Scientist: The target is the helicase ATP-binding domain of human SMARCA4: VSLYNNNLNGILADEMGLGKTIQTIALITYLMEHKRINGPFLIIVPLSTLSNWAYEFDKWAPSVVKVSYKGSPAARRAFVPQLRSGKFNVLLTTYEYIIKDKHILAKIRWKYMIVDEGHRMKNHHCKLTQVLNTHYVAPRRLLLTGTPLQNKLPELWALLNFLLPT

The starting design is a 67-residue minibinder: HYGHLSKKTQRKIRRLERMLREARRIIDRNVRERGYSPFVSAQLYRLLGRIQNAVAREIQEAVAADQ

Modelled complex:
């Protein structure tokens, strides 16, 4: 079985400091309003930024039904009925739960997978990428970076494998 | 151009060149088969260009360090 999804959308680089979060929200609302793509959208961010992402969604796109998938096992488990019913547009979560809860989250057929690359992720790409490529189905993938792409070959190779899994 | 270098350095250069060819093959195949928009295709080829530059730098460093 092919591990590839058919539609890759690329990299969003916020080199001008205009706000990756706001630009991502604008993309999602554009897809919902003009292309009638209501998700589900998977957004994977560092834990330290997750609350800001939730705040910005509430501020800029309050009509978007989001799930902030974090917390204790019981708190996360409470979202499962909503996730199974598909009564949401966006799931916000962290790298940890993508790995830990793949048995729940990977069962969802994601329309878009959006990864916010924090500076720490540049050095520890393998496990997250492996799990996303092995267990998750998402035909379109977007990588968010606030800095220019790294010029080091191992990091560029990891990015290639994330965007175009083999 | 590289035949005068140590065998260790020649092997490293061949590995780096193989990686670049593989990256191009992967991107070309996916662009051909997946029907990406012109914008997505351009981003993938920009990534290929960065890989090409990184390979060139690694080769230059390997040549300079050859002793």
């Amino acid at each position: 079985v092919s591990l590839y999804n058919n539609n890759l959308n690329g990299i969003l680089a916020d080199e001008m400091g205009l706000g990756k979060t706001i630009q991502t929200i604008a993309l999602i609302t554009y897809l919902m309003e003009h292309k009638r793509i209501n998700g589900p959208f998977l957004i994977i961010v560092p834990l330290s930024t997750l609350s800001n992402w939730a705040y910005e969604f509430d501020k800029w796109a309050p009509s978007v039904v989001k799930v902030s998938y974090k917390g204790s096992p019981a708190a996360r488990r409470a979202f499962v009925p909503q996730l199974r019913s598909g009564k949401f547009n966006v799931l916000l979560t962290t790298y940890e739960y993508i790995i830990k809860d793949k048995h729940i989250l990977a069962k969802i057929r994601w329309k878009y997978m959006i990864v916010d690359e924090g500076h720490r992720m540049k050095n520890h790409h393998c496990k997250l990428t492996q799990v996303l490529n092995t267990h998750y189905v998402a035909p379109r993938r977007l990588l968010l970076t606030g800095t220019p792409l790294q010029n080091k070959l191992p990091e560029l190779w990891a990015l290639l494998n994330f965007l175009l899994p083999t | 151009h590289y035949g005068h270098l140590s065998k260790k350095t020649q092997r490293k250069i061949r590995r780096l060149e193989r990686m670049l060819r593989e990256a191009r093959r992967i991107i070309d195949r996916n662009v051909r088969e997946r029907g990406y928009s012109p914008f997505v295709s351009a981003q993938l080829y920009r990534l290929l260009g960065r890989i090409q530059n990184a390979v060139a730098r690694e080769i230059q460093e390997a040549v300079a360090a050859d002793q």

What is the site like?

Colleague: The target offers hydrophobic side chains, including Leu27, Leu142, Trp157 and Leu164, among polar ones such as Asp14, Tyr112 and Arg140. Every structure and binding change here is a computational prediction, not an observation.

Scientist: The first step makes binder substitutions p.Arg34Asp in helix 1 and p.Arg50Tyr and p.Ile51Leu in helix 2. The start has no reliable pose, so its contacts are unknown. Are they deleterious to binding?

Colleague: No, they are predicted to be neutral. The pose stays uncertain, and the start remains the parent, the design we build on.

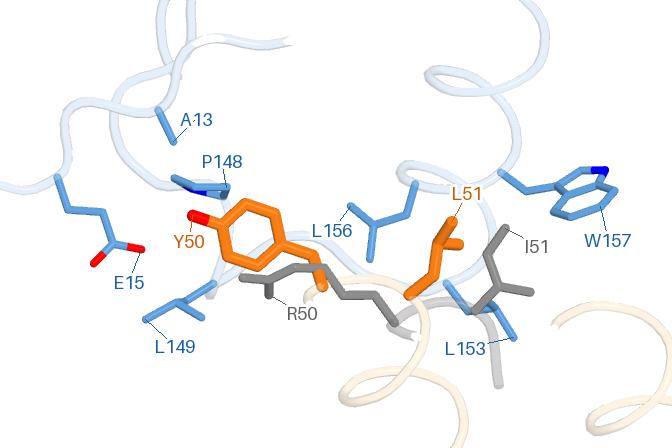
Binder p.Arg50Tyr and p.Ile51Leu, with old side chains gray and new ones orange, near target residues in blue, including Leu149, Leu153 and Trp157. Throughout, dashed lines are the polar contacts of just the one model drawn; some don't hold up in repeat predictions, and the text doesn't count them.

Scientist: Can a variant with p.Tyr36Leu in the loop and p.Phe39Gly in helix 2 out-bind the parent?

Colleague: No, it ties in the prediction and is set aside. Removing both aromatic rings leaves the placement unresolved.

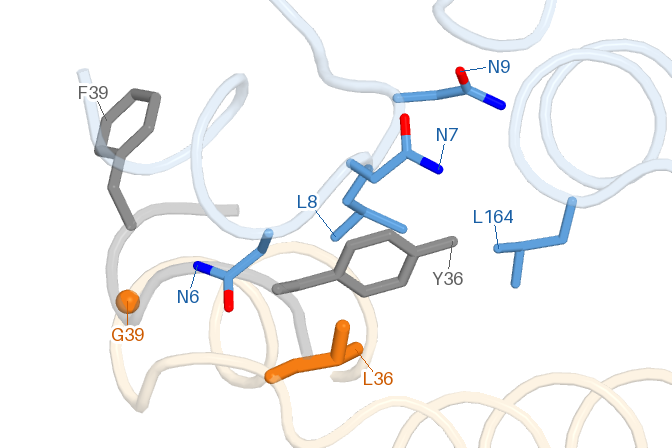
Binder p.Tyr36Leu and p.Phe39Gly with target Asn6, Asn7, Leu8 and Leu164.

Scientist: Does p.Arg50Met alone strengthen or weaken the complex?

Colleague: Neither, as modelled. Trading charge for a flexible hydrophobic chain yields no dependable pose, and the parent stays.

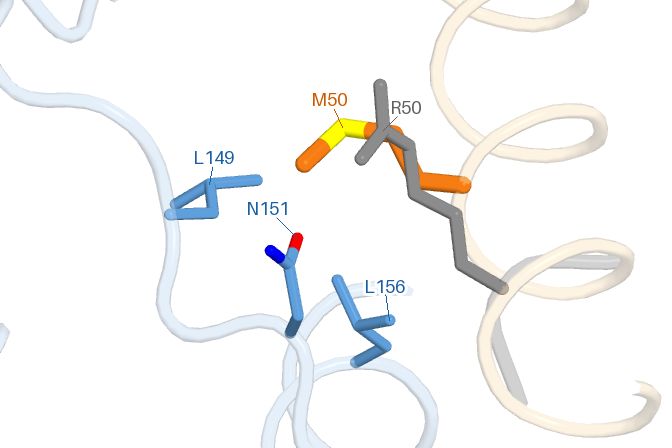
Binder p.Arg50Met with target Leu149, Asn151 and Leu156.

Scientist: Do p.Asn30Glu in helix 1 and p.Tyr36Ile in the loop enhance affinity?

Colleague: No, predicted affinity is comparable. There are still no trustworthy contacts to interpret, and neither is kept.

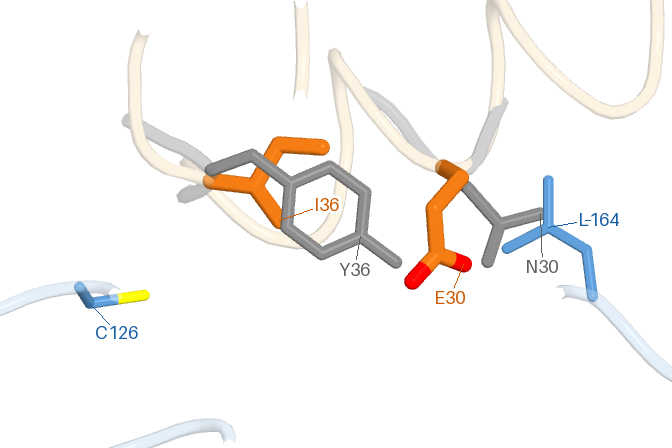
Binder p.Tyr36Ile and p.Asn30Glu with target Cys126 and Leu164, the parent overlaid on the new pose.

Scientist: Are p.Ile26Arg in helix 1 and p.Val40Glu in helix 2 deleterious?

Colleague: No, they are predicted to be advantageous, and this becomes the parent. A credible pose appears. Binder Arg26 hydrogen-bonds to target Asn161 and the Leu164 backbone, and lies against Leu164 and Thr166. Binder Glu40 rests on target Tyr112 and forms a salt bridge with Arg140. Polar anchors on both helices probably fix the orientation, though this step cannot divide the credit.

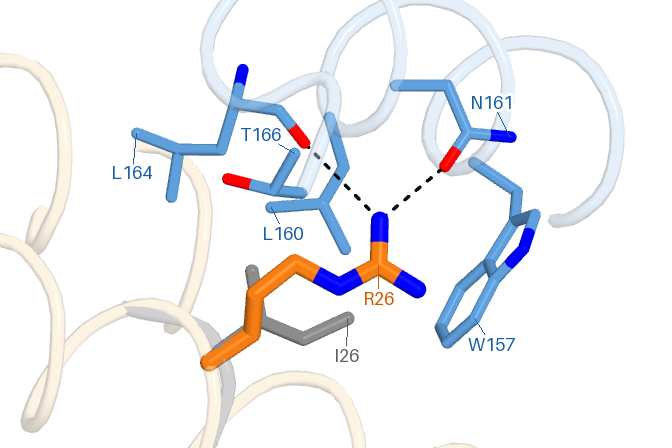
Binder p.Ile26Arg with target Asn161, Leu164 and Thr166, the previous parent overlaid on the new pose.

Scientist: Next come p.Gln43Phe, p.Leu44His and p.Ala62Leu, all in helix 2. Gln43 touches target Leu143 and hydrogen-bonds to its backbone, Leu44 meets target Leu163 and Leu164, and Ala62 has no stable contact. Can this variant out-bind the parent?

Colleague: No, it is predicted to fall short and is dropped. The pose becomes uncertain again, so contacts cannot identify the cause.

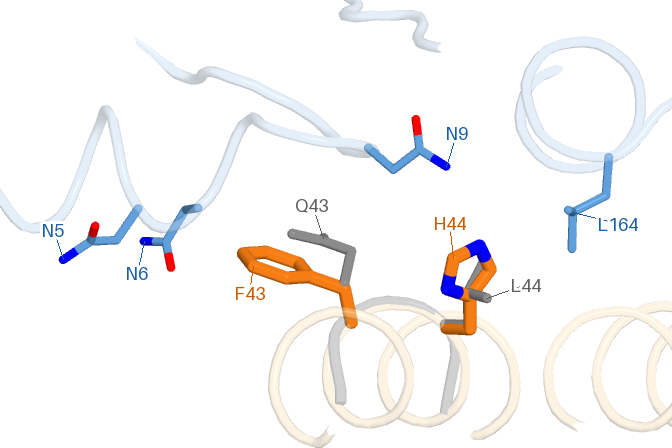
Binder p.Gln43Phe and p.Leu44His with target Asn5, Asn6, Asn9 and Leu164, the parent overlaid on the new pose.

Scientist: Take p.Lys7Pro in helix 1 with p.Phe39Gly. Lys7 has no lasting contact, while Phe39 lies against target Gln23, Leu27 and Leu142. Does the pair strengthen or weaken the complex?

Colleague: Neither, by prediction, so the parent stays. Neither new residue holds onto the target, but the binder shifts. Its Tyr36 reaches target Asn7 and Leu8, and its Glu40 hydrogen-bonds to target Asn6, perhaps offsetting the missing ring and the hydrogen bonds lost by binder Arg34.

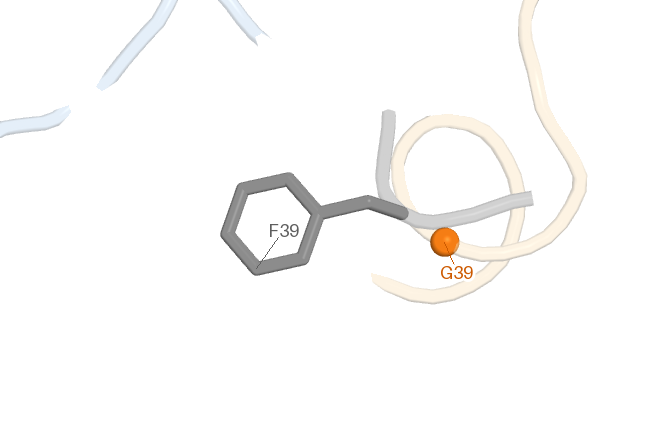
Binder p.Phe39Gly, the parent overlaid on the new pose, with no target residue near enough to draw.

Scientist: Now p.Gln43Phe and p.Leu44His return with p.Lys12Glu. The first two replace the same contacts as before, and Lys12, in helix 1, has no regular partner. Is affinity enhanced?

Colleague: Yes, predicted affinity is greatly enhanced, and all three enter the parent. Phe43 nestles against target Leu142 and Leu144, His44 meets target Leu142, and binder Glu58 gains target Leu153. Covering the strand's leucines with rings plausibly helps. Yet the same pair fares worse alongside p.Ala62Leu, so context matters. Glu12 has no stable contact either, leaving that difference unexplained.

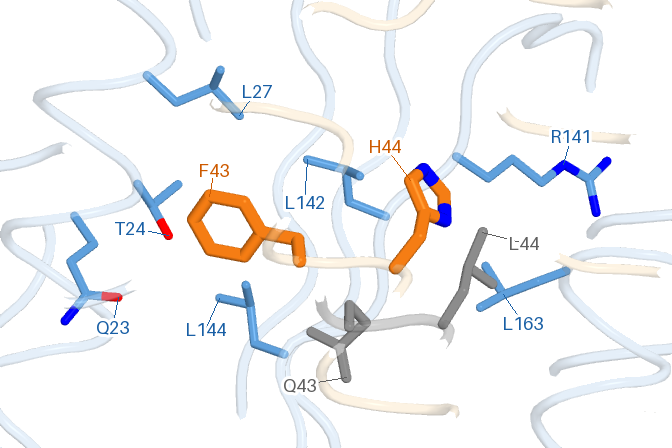
Binder p.Gln43Phe and p.Leu44His with target Leu27, Leu142, Leu144 and Leu163.

Scientist: Binder Phe39 now sits against target Leu8, Ala26 and Leu27. Is p.Phe39Trp deleterious?

Colleague: Yes, severely so in the prediction, and it is discarded. Trp39 touches target Asn6 instead, and the binder moves, losing hydrogen bonds to target Tyr112 and Arg140. The larger ring probably cannot fit where phenylalanine does.

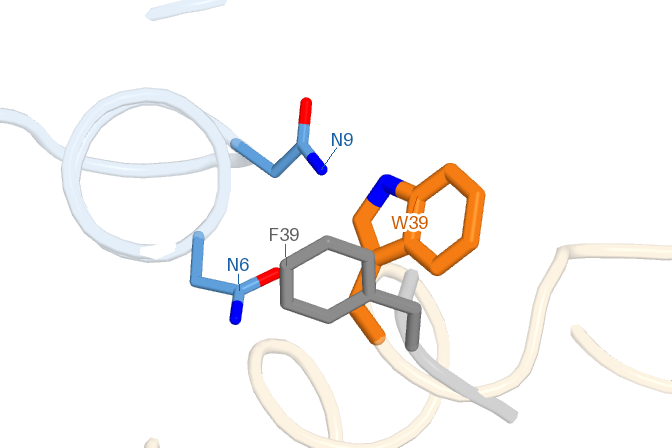
Binder p.Phe39Trp with target Asn6 and Asn9, the parent overlaid on the new pose.

Scientist: Consider p.Tyr36Asp, p.Phe39His and p.Leu47Ile. Tyr36 leans on target Arg140, Phe39 occupies that hydrophobic patch, and Leu47 in helix 2 touches target Leu160. Can this variant out-bind the parent?

Colleague: No, its computed binding falls far short, and the parent stays. Asp36 forms a salt bridge with target Arg140, but the pose shifts. His39 hydrogen-bonds to target Asn5, and Ile47 only grazes target Leu159 and Leu163. The polar gains seem a poor exchange for hydrophobic packing, though no substitution is isolated.

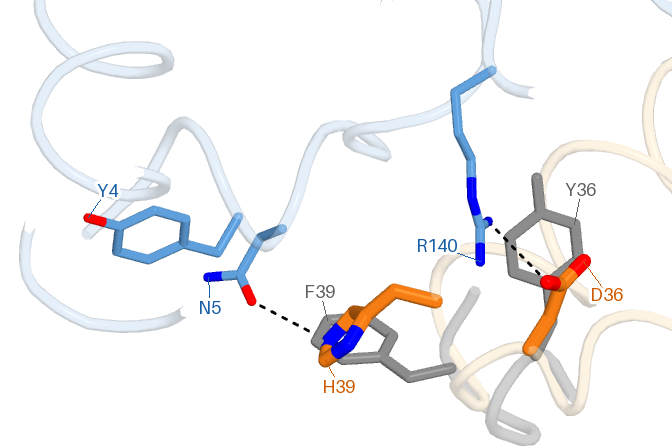
Binder p.Phe39His and p.Tyr36Asp with target Tyr4, Asn5 and Arg140, the parent overlaid on the new pose.

Scientist: Then p.Phe39Arg alters the same position, along with p.Glu40Val. Glu40 touches target Leu27, hydrogen-bonds to Tyr112 and pairs with Arg140. Do they strengthen or weaken the complex?

Colleague: They weaken the modelled complex greatly and are dropped. The binder relocates, putting Arg39 against target Pro62 and Ser63, and Val40 against target Thr29 and Glu33. Charging a hydrophobic contact while removing a salt bridge probably undoes two anchors together.

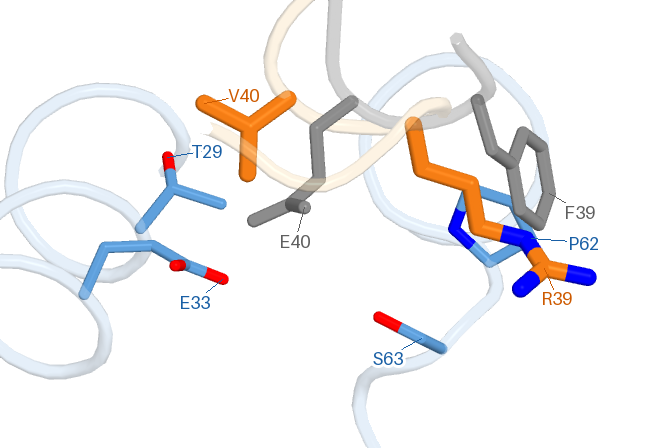
Binder p.Glu40Val and p.Phe39Arg with target Thr29, Glu33, Pro62 and Ser63, the parent overlaid on the new pose.

Scientist: Binder Ile27 in helix 1 contacts target Leu160 and Leu164, and Tyr36 rests on target Arg140. Do p.Ile27Val and p.Tyr36Ile enhance affinity?

Colleague: No, expected affinity is sharply diminished, so neither is kept. Val27 merely brushes those leucines, and Ile36 moves to target Asn6 and Leu8. The shifted binder loses hydrogen bonds to target Tyr112, Pro139 and Arg140. Either smaller side chain may brace the pose less well.

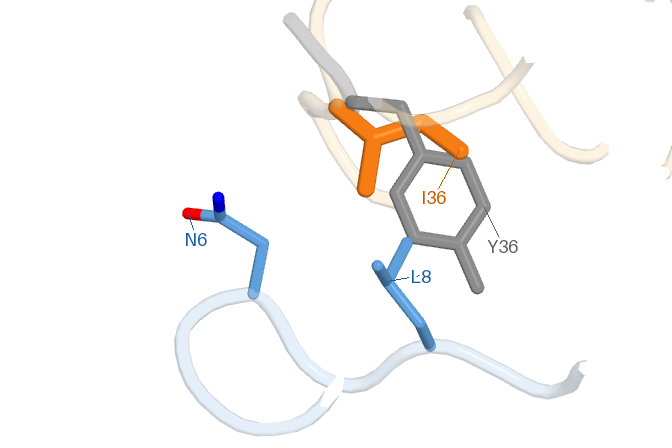
Binder p.Tyr36Ile with target Asn6 and Leu8, the parent overlaid on the new pose.

Scientist: What about p.Glu40Val alone, replacing the partner of target Tyr112 and Arg140? Is it deleterious?

Colleague: Yes, it is predicted to be strongly deleterious, so Glu40 stays. No reliable pose survives, even with binder Arg26 present. This isolates position 40, and suggests that the carboxylate's salt bridge and hydrogen bond, which valine cannot supply, hold the binder in register.

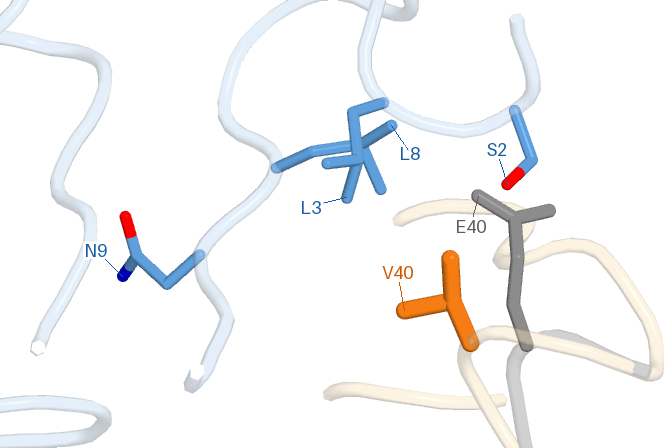
Binder p.Glu40Val with target Ser2, Leu3, Leu8 and Asn9, the parent overlaid on the new pose.

Scientist: Binder Asn30 lies against target Leu164. Can the p.Asn30Leu variant out-bind the parent?

Colleague: Yes, it is predicted to, and it becomes the parent. Leu30 keeps that contact, and a hydrocarbon chain probably suits the target's leucine better than an amide does. Binder Arg46 also gains a salt bridge with target Asp14, while binder Phe39 and Leu47 add target Ile11 and Leu159, respectively. Target Leu164 does lose its hydrogen bond from binder Arg26 and its contact with binder Ile27.

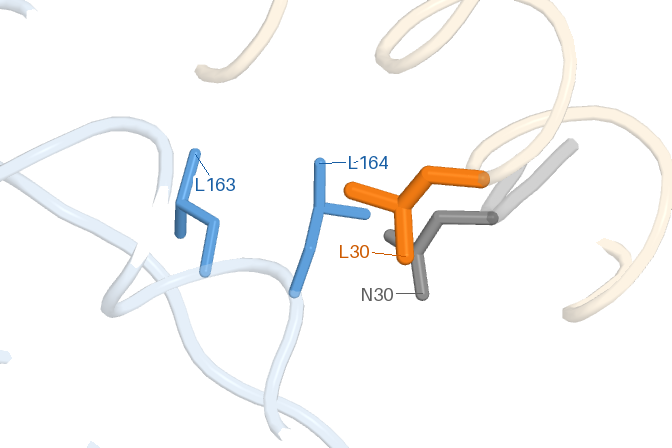
Binder p.Asn30Leu with target Leu163 and Leu164.

Scientist: Now combine p.Phe39Trp, p.Arg46Tyr and p.Arg50Val in helix 2. Phe39 touches target Asn7, Leu8, Ile11, Ala26, Leu27 and Tyr30. Arg46 bonds with target Asp14 and Gln23, and Arg50 with target Thr145 and the Gly146 backbone. Do these strengthen or weaken the complex?

Colleague: They greatly weaken it in the prediction and are not kept. In a shifted pose, Trp39 meets target Gln23, Leu27 and Leu142 among others, Tyr46 reaches target Met16 and Leu149, and Val50 touches target Leu149 and Leu156. This ample packing may not repay the arginines' lost polar bonds, but tryptophan alone is already costly in the previous parent, so their share is uncertain.

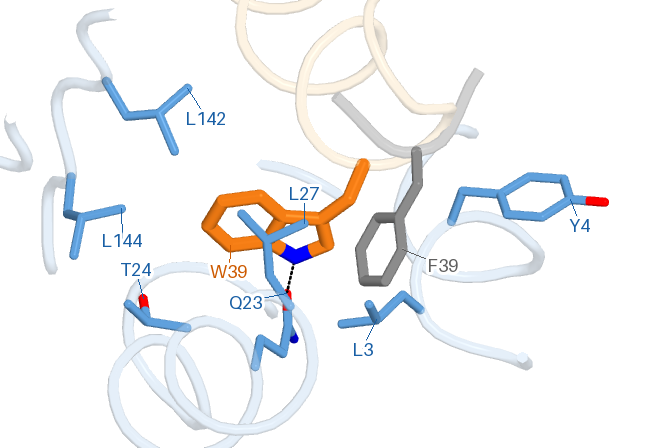
Binder p.Phe39Trp with target Leu3, Gln23, Leu27, Leu142 and Leu144.

Scientist: Which design is best overall?

Colleague: The one carrying p.Lys12Glu, p.Ile26Arg, p.Asn30Leu, p.Val40Glu, p.Gln43Phe and p.Leu44His. It has a confidently modelled interface and is predicted to bind far better than the start: HYGHLSKKTQREIRRLERMLREARRRIDRLVRERGYSPFESAFHYRLLGRIQNAVAREIQEAVAADQ

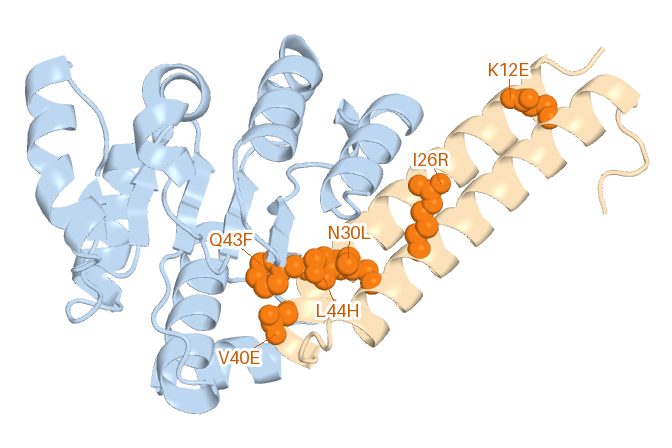
The whole final complex, with the target pale blue, the binder pale orange and side chains that differ from the start as orange spheres.

Scientist: So what does this target want from a binder?

Colleague: The predictions favor hydrophobic packing held in place by polar anchors. Single substitutions give the clearest support to three binder residues: acidic Glu40 facing target Tyr112 and Arg140, aliphatic Leu30 on target Leu164, and Phe39, rather than a larger ring, near target Leu8 and Leu27.

Evidence from combinations supports binder Phe43 and His44 over target Leu142, depending on context, and binder Arg26 at target Asn161. It also suggests keeping the binder's aromatic Tyr36, its hydrophobic Ile27 and Leu47, and its Arg46 and Arg50, which reach target Asp14 and Thr145.

Avoid valine at binder position 40 and tryptophan at 39. Histidine and arginine at 39 are suspect too, although glycine there is tolerated in earlier backgrounds. Above all, the predictions disfavor gaining new contacts at the cost of displacing the established anchors.